The starting design was a 116-residue nanobody that sat against a helix and the neighbouring strands of its target, small nuclear ribonucleoprotein E.

Target sequence: MAYRGQGQKVQKVMVQPINLIFRYLQNRSRIRVWLYEQVNMRTEGSIIGFDECMNLVLDDAEEIHSKTKSRKQLGRIMLKGDNITLLQSVSN

Starting binder sequence: QLQLVESGGGLVQAGGSLRLSCTASGSTYNMGWFRQGPGKEREFVAYIFARRGTIYYADSVKGRFTISRDNAKNTLYLQMNSLKSEDTAVYYCAADLGPIVPLGVWGKGTRVTVSS

A model of the two together, with the target as the first chain:
């Protein structure tokens, strides 16, 4: 299950319930992340950390093109929380 | 090795209050409270960030529970007011080992039972 923030004309704010982040951490879930700046692509990875600004650290991260389904390995990355629009578990 | 010890659990009537404590054996980063009710998965309750003191609560406890921290005593607190039977659980203290190692240390828990 994923939550979305309310968008604004000047500034977009994405609010994620912190309980979902902790659930993903506890279950070692691989997650799918959609970013405001990424049209037709999404990022997947295992969440291993976060900070006070809800920036996320993903391990074994991949970039997936939506149409072609091609995958590019990114390794360990940090995603800025302000750019995240949606989180969801990759599993069923 | 960092250790966390919870205390303050017990039996309390619905509508009552209880204060939990968690003492760390050394310096910690962010800390939080989690709980596991009978037959349920462990769930988030409250979390406090070390640097700016930003606090988050689970929706189910907002307005009733207050997390706080005394860095001089290496102690985390959870003030629980207006307790409900749904709050019955083992409460765990957890701490981050570093900026990107969340919830690396857990206490053994303290039991809270809320009777009607």
């Amino acid at each position: 299950m994923a939550y979305r923030g309310q968008g604004q004309k000047v500034q977009k704010v994405m609010v994620q319930p912190i309980n979902l982040i902790f659930r993903y951490l506890q279950n070692r879930s691989r997650i799918r992340v959609w970013l405001y700046e990424q049209v037709n692509m999404r990022t997947e990875g295992s969440i291993i950390g976060f900070d006070e600004c809800m920036n996320l650290v993903l391990d074994d991260a991949e970039e997936i093109h939506s149409k072609t389904k091609s995958r590019k390995q990114l390794g360990r990355i940090m995603l800025k929380g302000d750019n995240i629009t949606l989180l969801q578990s990759v599993s069923n | 090795q960092l250790q966390l010890v919870e205390s303050g659990g017990g039996l309390v009537q619905a509508g009552g209050s209880l204060r939990l404590s968690c003492t760390a054996s050394g310096s910690t980063y962010n800390m939080g409270w989690f709980r596991q009710g009978p037959g349920k998965e462990r769930e988030f309750v409250a979390y406090i960030f070390a640097r700016r003191g930003t606090i988050y609560y689970a929706d189910s406890v907002k307005g009733r529970f207050t997390i706080s921290r005394d860095n001089a005593k290496n102690t985390l607190y959870l003030q629980m007011n207006s307790l409900k039977s749904e709050d019955t659980a083992v409460y765990y203290c957890a701490a981050d080992l570093g900026p990107i190692v969340p919830l690396g240390v857990w206490g053994k828990g303290t039991r809270v039972t809320v009777s009607s």

Every structure and outcome here was computed, and none was confirmed by experiment. Residues are numbered sequentially along each chain, without an antibody scheme.

Binder residues Phe34, Phe44, Tyr47 and Leu103 gathered around Phe22 on the target's helix. The binder's Phe49, Arg52 and Thr54 met Glu52 in a target loop, while its Tyr56 lay against target Ile18 and Met54, and its Pro102 against target Leu25, Ile48 and Gly49.

## Candidate 1: Thr54Ser

With Thr54Ser, the binder was predicted to hold the target more firmly. Serine keeps threonine's hydroxyl but lacks its methyl group. It still touched and hydrogen-bonded to target Glu52, although a backbone hydrogen bond to that residue disappeared. The contacts did not explain the gain, but this candidate became the running best.

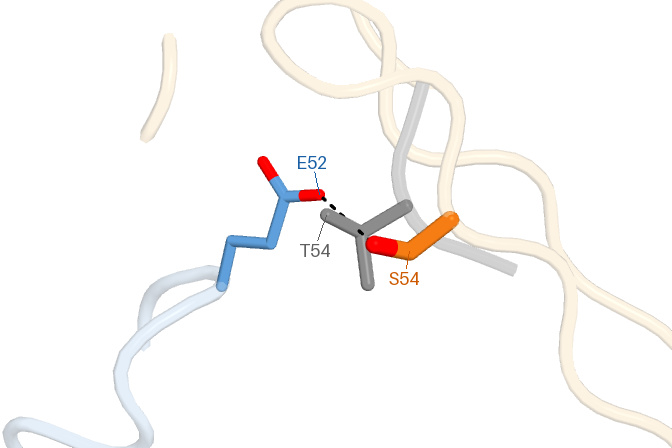
Thr54Ser beside target Glu52, with the old side chain in gray, the new one in orange and the target in blue. Dashes in these pictures mark polar contacts in a single prediction; a bond that most other predictions lack is treated as absent in the text.

## Candidate 2: Ile100Val/Val101Ile

In the predictions, Ile100Val/Val101Ile appeared to compromise binding severely. Binder Ile100 had rested on target Gly49, Phe50 and Val57, whereas the shorter valine reached only Val57. Binder Val101 had formed a backbone-to-backbone hydrogen bond with target Phe50, but isoleucine found no steady contact. Both positions thus loosened their grip on the target's strands, and the pair was dropped.

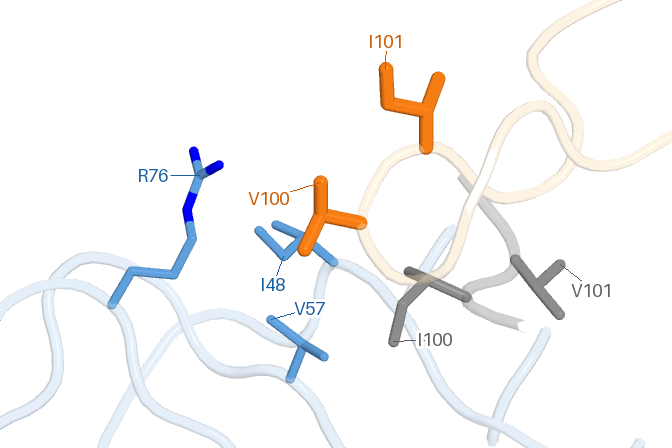
Ile100Val/Val101Ile near target Ile48, Val57 and Arg76, with the old binder laid onto the new pose.

## Candidate 3: Tyr47Asn

The modelled interaction of the Tyr47Asn variant lost a great deal of strength against the running best. Tyrosine had leaned on target Phe22, and a small polar amide is probably a poor replacement for a ring there. The variant could not be placed reliably on the target, so its contacts were unknown.

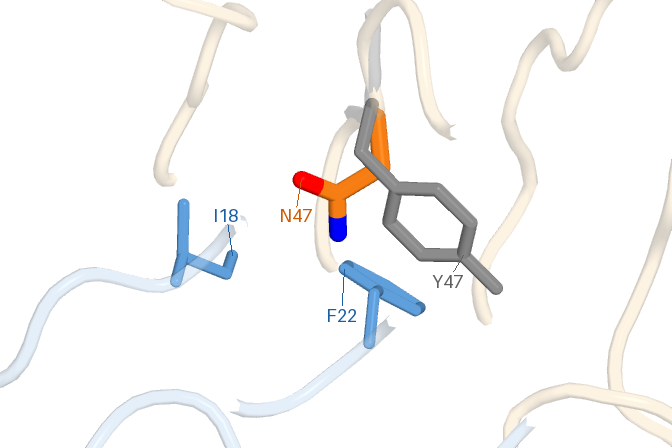
Tyr47Asn with target Ile18 and Phe22.

## Candidate 4: Tyr47Leu

When Tyr47Leu went into the binder, predicted affinity fell. Leucine still touched target Phe22, but binder Phe34, Pro102 and Leu103 lost contacts with target Gln26, Arg28 and Leu25, respectively. A hydrophobic side chain did less harm than asparagine, yet the broad aromatic ring may have been needed to seat the surrounding interface. Tyr47 stayed.

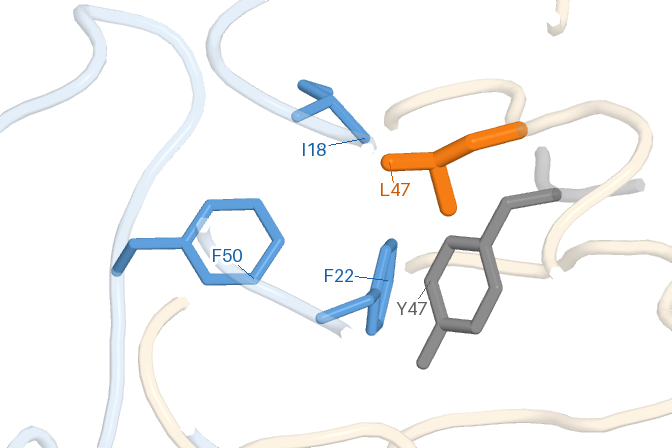
Tyr47Leu with target Ile18, Phe22 and Phe50.

## Candidate 5: Val101Ile

The Val101Ile variant had lower computed affinity than the running best. Valine's packing and backbone pairing with target Phe50 gave way to a glancing contact with target Ile48, and binder Pro102 lost its backbone hydrogen bond to target Arg28. One extra carbon apparently sufficed to displace the loop. The larger loss in candidate 2 suggested that Ile100Val had added harm of its own.

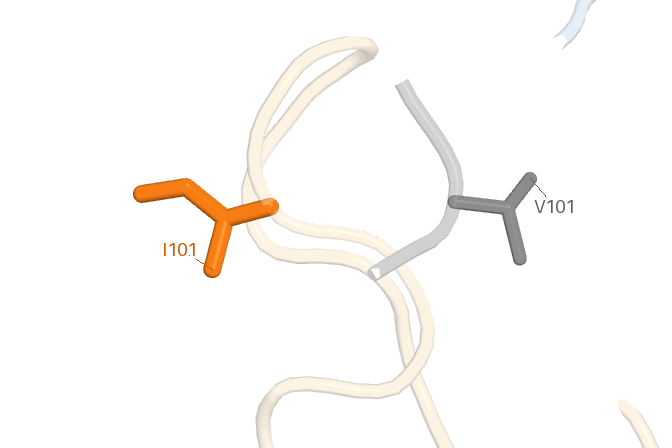
Val101Ile, with the old binder laid onto the new pose.

## Candidate 6: Arg52Asn

With Arg52Asn, the binder was expected to hold the target less firmly. Asparagine stayed against target Glu52 but lacked the backbone hydrogen bond that arginine had made, and binder Ser54 let go of the same glutamate. Binder Arg51 gained a salt bridge to it, which seemingly did not make up for the disrupted network.

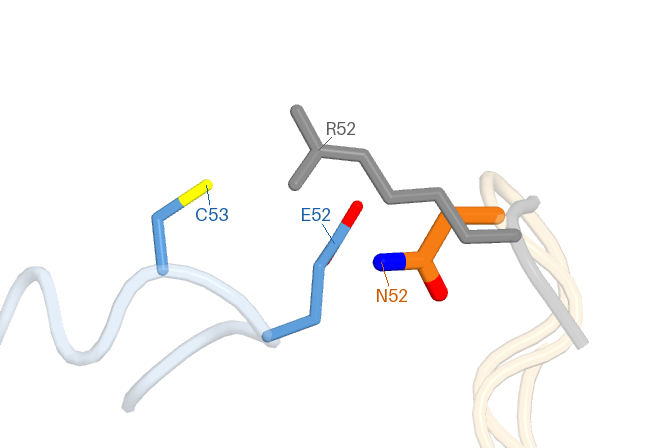
Binder Arg52Asn with target Glu52 and Cys53.

## Candidate 7: Ser54Thr/Pro102Asn

As modelled, Ser54Thr/Pro102Asn appeared to boost binding greatly, and it became the running best. Threonine restored the backbone hydrogen bond to target Glu52, while Asn102 kept the one proline had made to target Arg28.

Because position 54 had reverted, this candidate differed from the start only by Pro102Asn, which pointed to asparagine as the source of the improvement over that design. The contacts did not show why, though removing proline's rigid ring may have let the loop settle more comfortably.

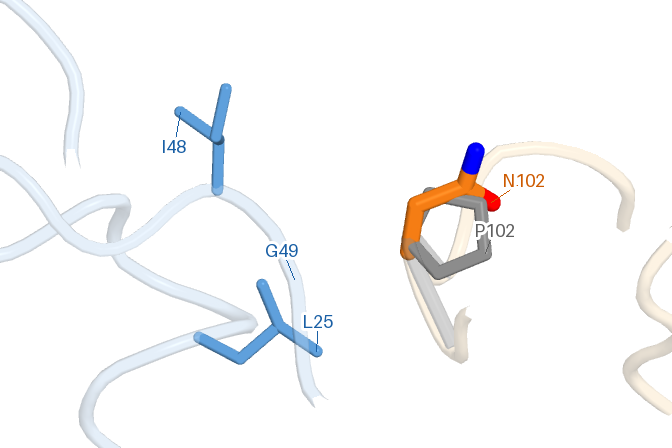
Pro102Asn with target Leu25, Ile48 and Gly49.

## Candidate 8: Ile55Lys/Pro99Ser

The predicted interaction of the Ile55Lys/Pro99Ser variant lost strength against the running best. Position 55 had no lasting target contact before or after, and position 99 only grazed target Phe50 and Asp51 either way. However, binder Thr54 lost its packing and backbone hydrogen bond with target Glu52. That suggested an indirect effect, which this pair alone could not assign to either substitution.

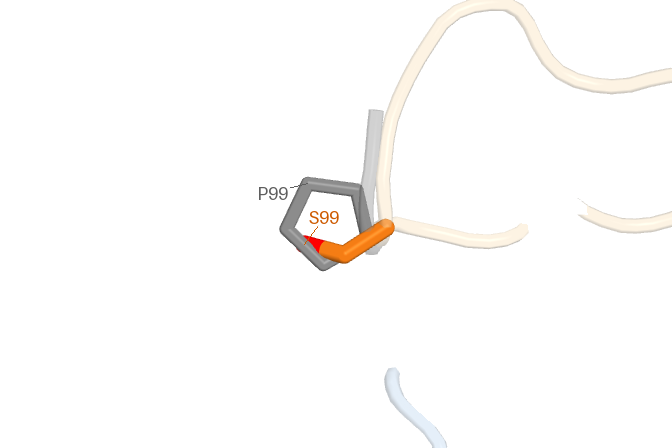
Close-up of Pro99Ser in the binder.

## Candidate 9: Val101Phe

When Val101Phe was introduced, computed affinity fell sharply. Phenylalanine kept valine's contacts with target Phe22 and Phe50, including the backbone pairing, and also reached target Leu25. Meanwhile, binder Asn102 lost its backbone hydrogen bond to target Arg28. The bulky ring probably crowded the loop, a reminder that added contact need not mean a better fit.

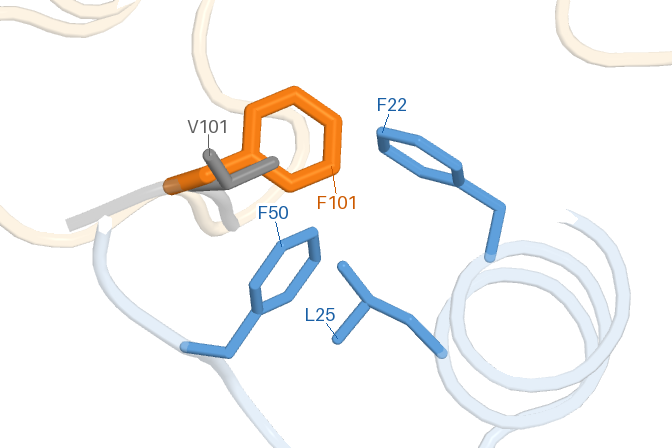
Val101Phe with target Phe22, Leu25 and Phe50.

## Candidate 10: Arg51Ser

For Arg51Ser, predicted affinity was similar to that of the running best, which was retained. Arginine and serine both merely brushed target Glu52. A positive charge near a glutamate can look useful, but this one seemed to contribute little.

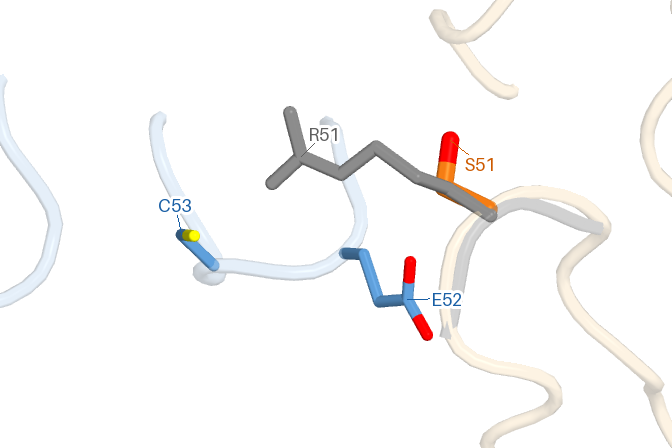
Arg51Ser with target Glu52 and Cys53.

## Candidate 11: Phe49Lys/Val101Leu

With Phe49Lys/Val101Leu, the binder was predicted to hold the target far less firmly. Binder Phe49 had lain against target Asp51 and Glu52, and Val101 against target Phe22 and Phe50. No trustworthy arrangement emerged for the new complex. Lysine might seem suited to the acidic pair, but it removed a flat packing surface just as leucine enlarged position 101, and either could have been responsible.

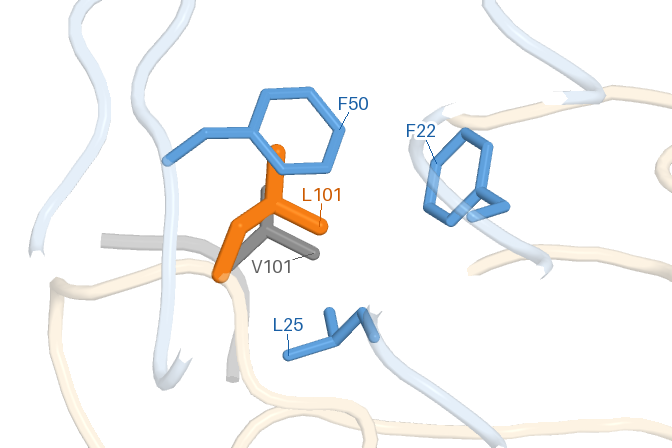
Val101Leu with target Phe22, Leu25 and Phe50.

## Candidate 12: Tyr56Ala

By the computed result, Tyr56Ala appeared to be neutral, and the running best stood. Alanine gave up tyrosine's contacts with target Ile18 and Met54, while binder Phe49 picked up target Phe50. Either the tyrosine added little despite lying in the interface, or the new contact offset its removal.

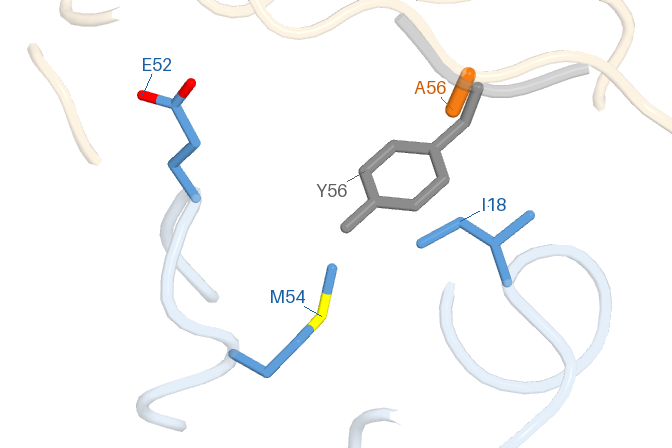
Tyr56Ala with target Ile18, Glu52 and Met54.

## Candidate 13: Tyr47Leu/Arg51Lys

The modelled interaction of the Tyr47Leu/Arg51Lys variant was much weaker than that of the running best. Leucine still met target Phe22 and lysine, like arginine, skimmed target Glu52, but binder Asn102 lost its backbone hydrogen bond to target Arg28. Tyr47Leu was the likelier cause, since it had been unfavorable alone and position 51 had tolerated serine.

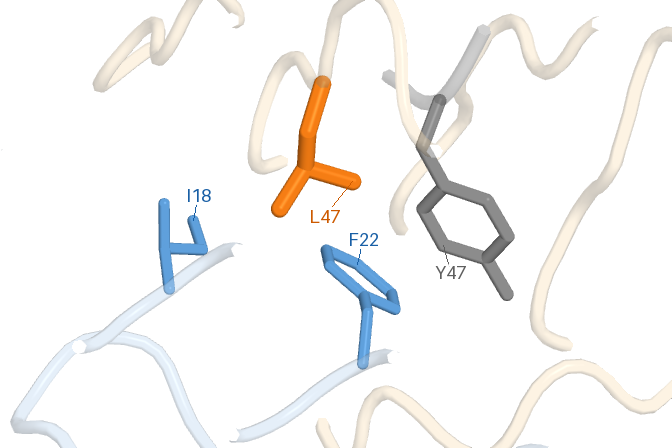
Tyr47Leu with target Ile18 and Phe22.

## Candidate 14: Thr54Arg/Val101Tyr

When Thr54Arg/Val101Tyr was put into the binder, expected affinity dropped steeply. Arginine made none of threonine's hydrogen bonds to target Glu52 and scarcely reached it, despite their opposite charges. Tyrosine lost valine's hold on target Phe22 and Phe50, only grazing Ile48, and the bond from binder Asn102 to target Arg28 vanished too. Both replacements may have been too large, though their effects could not be separated.

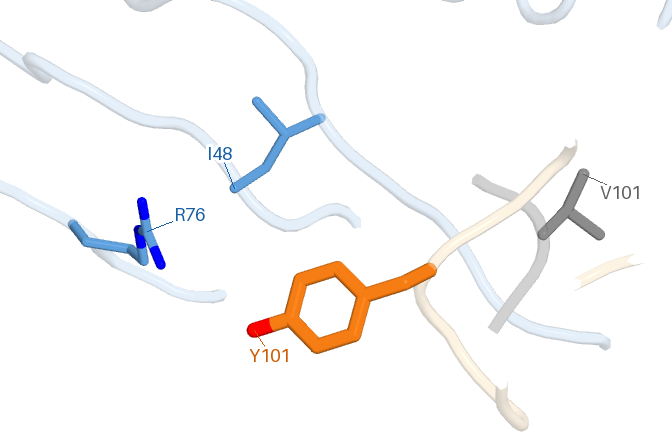
Val101Tyr near target Ile48 and Arg76, with the old binder laid onto the new pose.

## Candidate 15: Pro99Ser

Pro99Ser alone gave a predicted affinity close to that of the running best and was not carried forward. Serine remained at the fringe of target Phe50 and Asp51, adding a faint touch on Glu52. This implicated Ile55Lys, alone or in combination, in the loss seen with candidate 8.

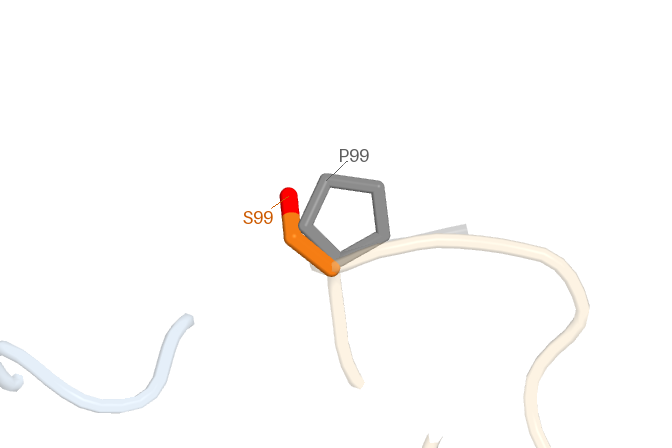
Close-up of the Pro99Ser substitution.

## Candidate 16: Val101Thr

With Val101Thr, the binder was predicted to hold the target about as firmly, leaving the running best unchanged. Threonine lost contact with target Phe22 but preserved the packing and backbone pairing with target Phe50. It is polar yet nearly valine's shape, so size seemed to matter more here than a purely hydrophobic surface.

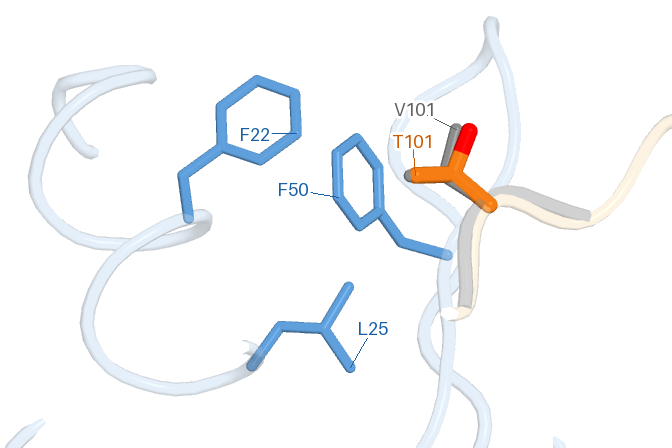
Val101Thr with target Phe22, Leu25 and Phe50.

## What the target wants from a binder

The overall best was candidate 7, whose only net change was Pro102Asn. It was predicted to bind far better than the start, with a confidently modelled interface.

Final binder sequence: QLQLVESGGGLVQAGGSLRLSCTASGSTYNMGWFRQGPGKEREFVAYIFARRGTIYYADSVKGRFTISRDNAKNTLYLQMNSLKSEDTAVYYCAADLGPIVNLGVWGKGTRVTVSS

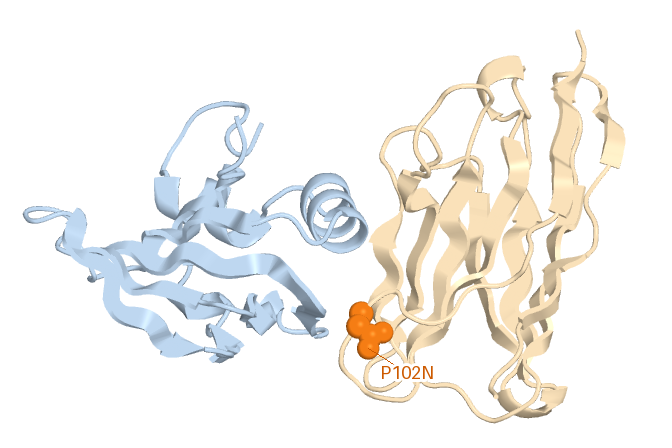
The final complex, with the target in pale blue, the binder in pale orange and the Pro102Asn side chain as orange spheres.

The predictions favored a hydrophobic cluster around target Phe22, built from binder Phe34, Phe44, Tyr47 and Leu103. Of these, only position 47 was varied, and its aromatic tyrosine outperformed leucine and asparagine. Along the target's strands, they favored keeping Ile100 and a compact valine or threonine at 101, paired through its backbone with target Phe50. Beside these, asparagine was preferred to proline at 102, with a backbone hydrogen bond to target Arg28.

Around target Glu52, the predictions favored keeping binder Phe49 and Arg52, together with a small hydroxyl-bearing residue at 54. Serine beat threonine there alongside Pro102 but was never tried with Asn102. Binder positions 51, 56 and 99 each accepted a smaller side chain without benefit. The changes to avoid were added bulk at 101, loss of the ring at 47, and substitutions that disturbed the hydrogen bonding around target Glu52, even when they offered it a complementary charge.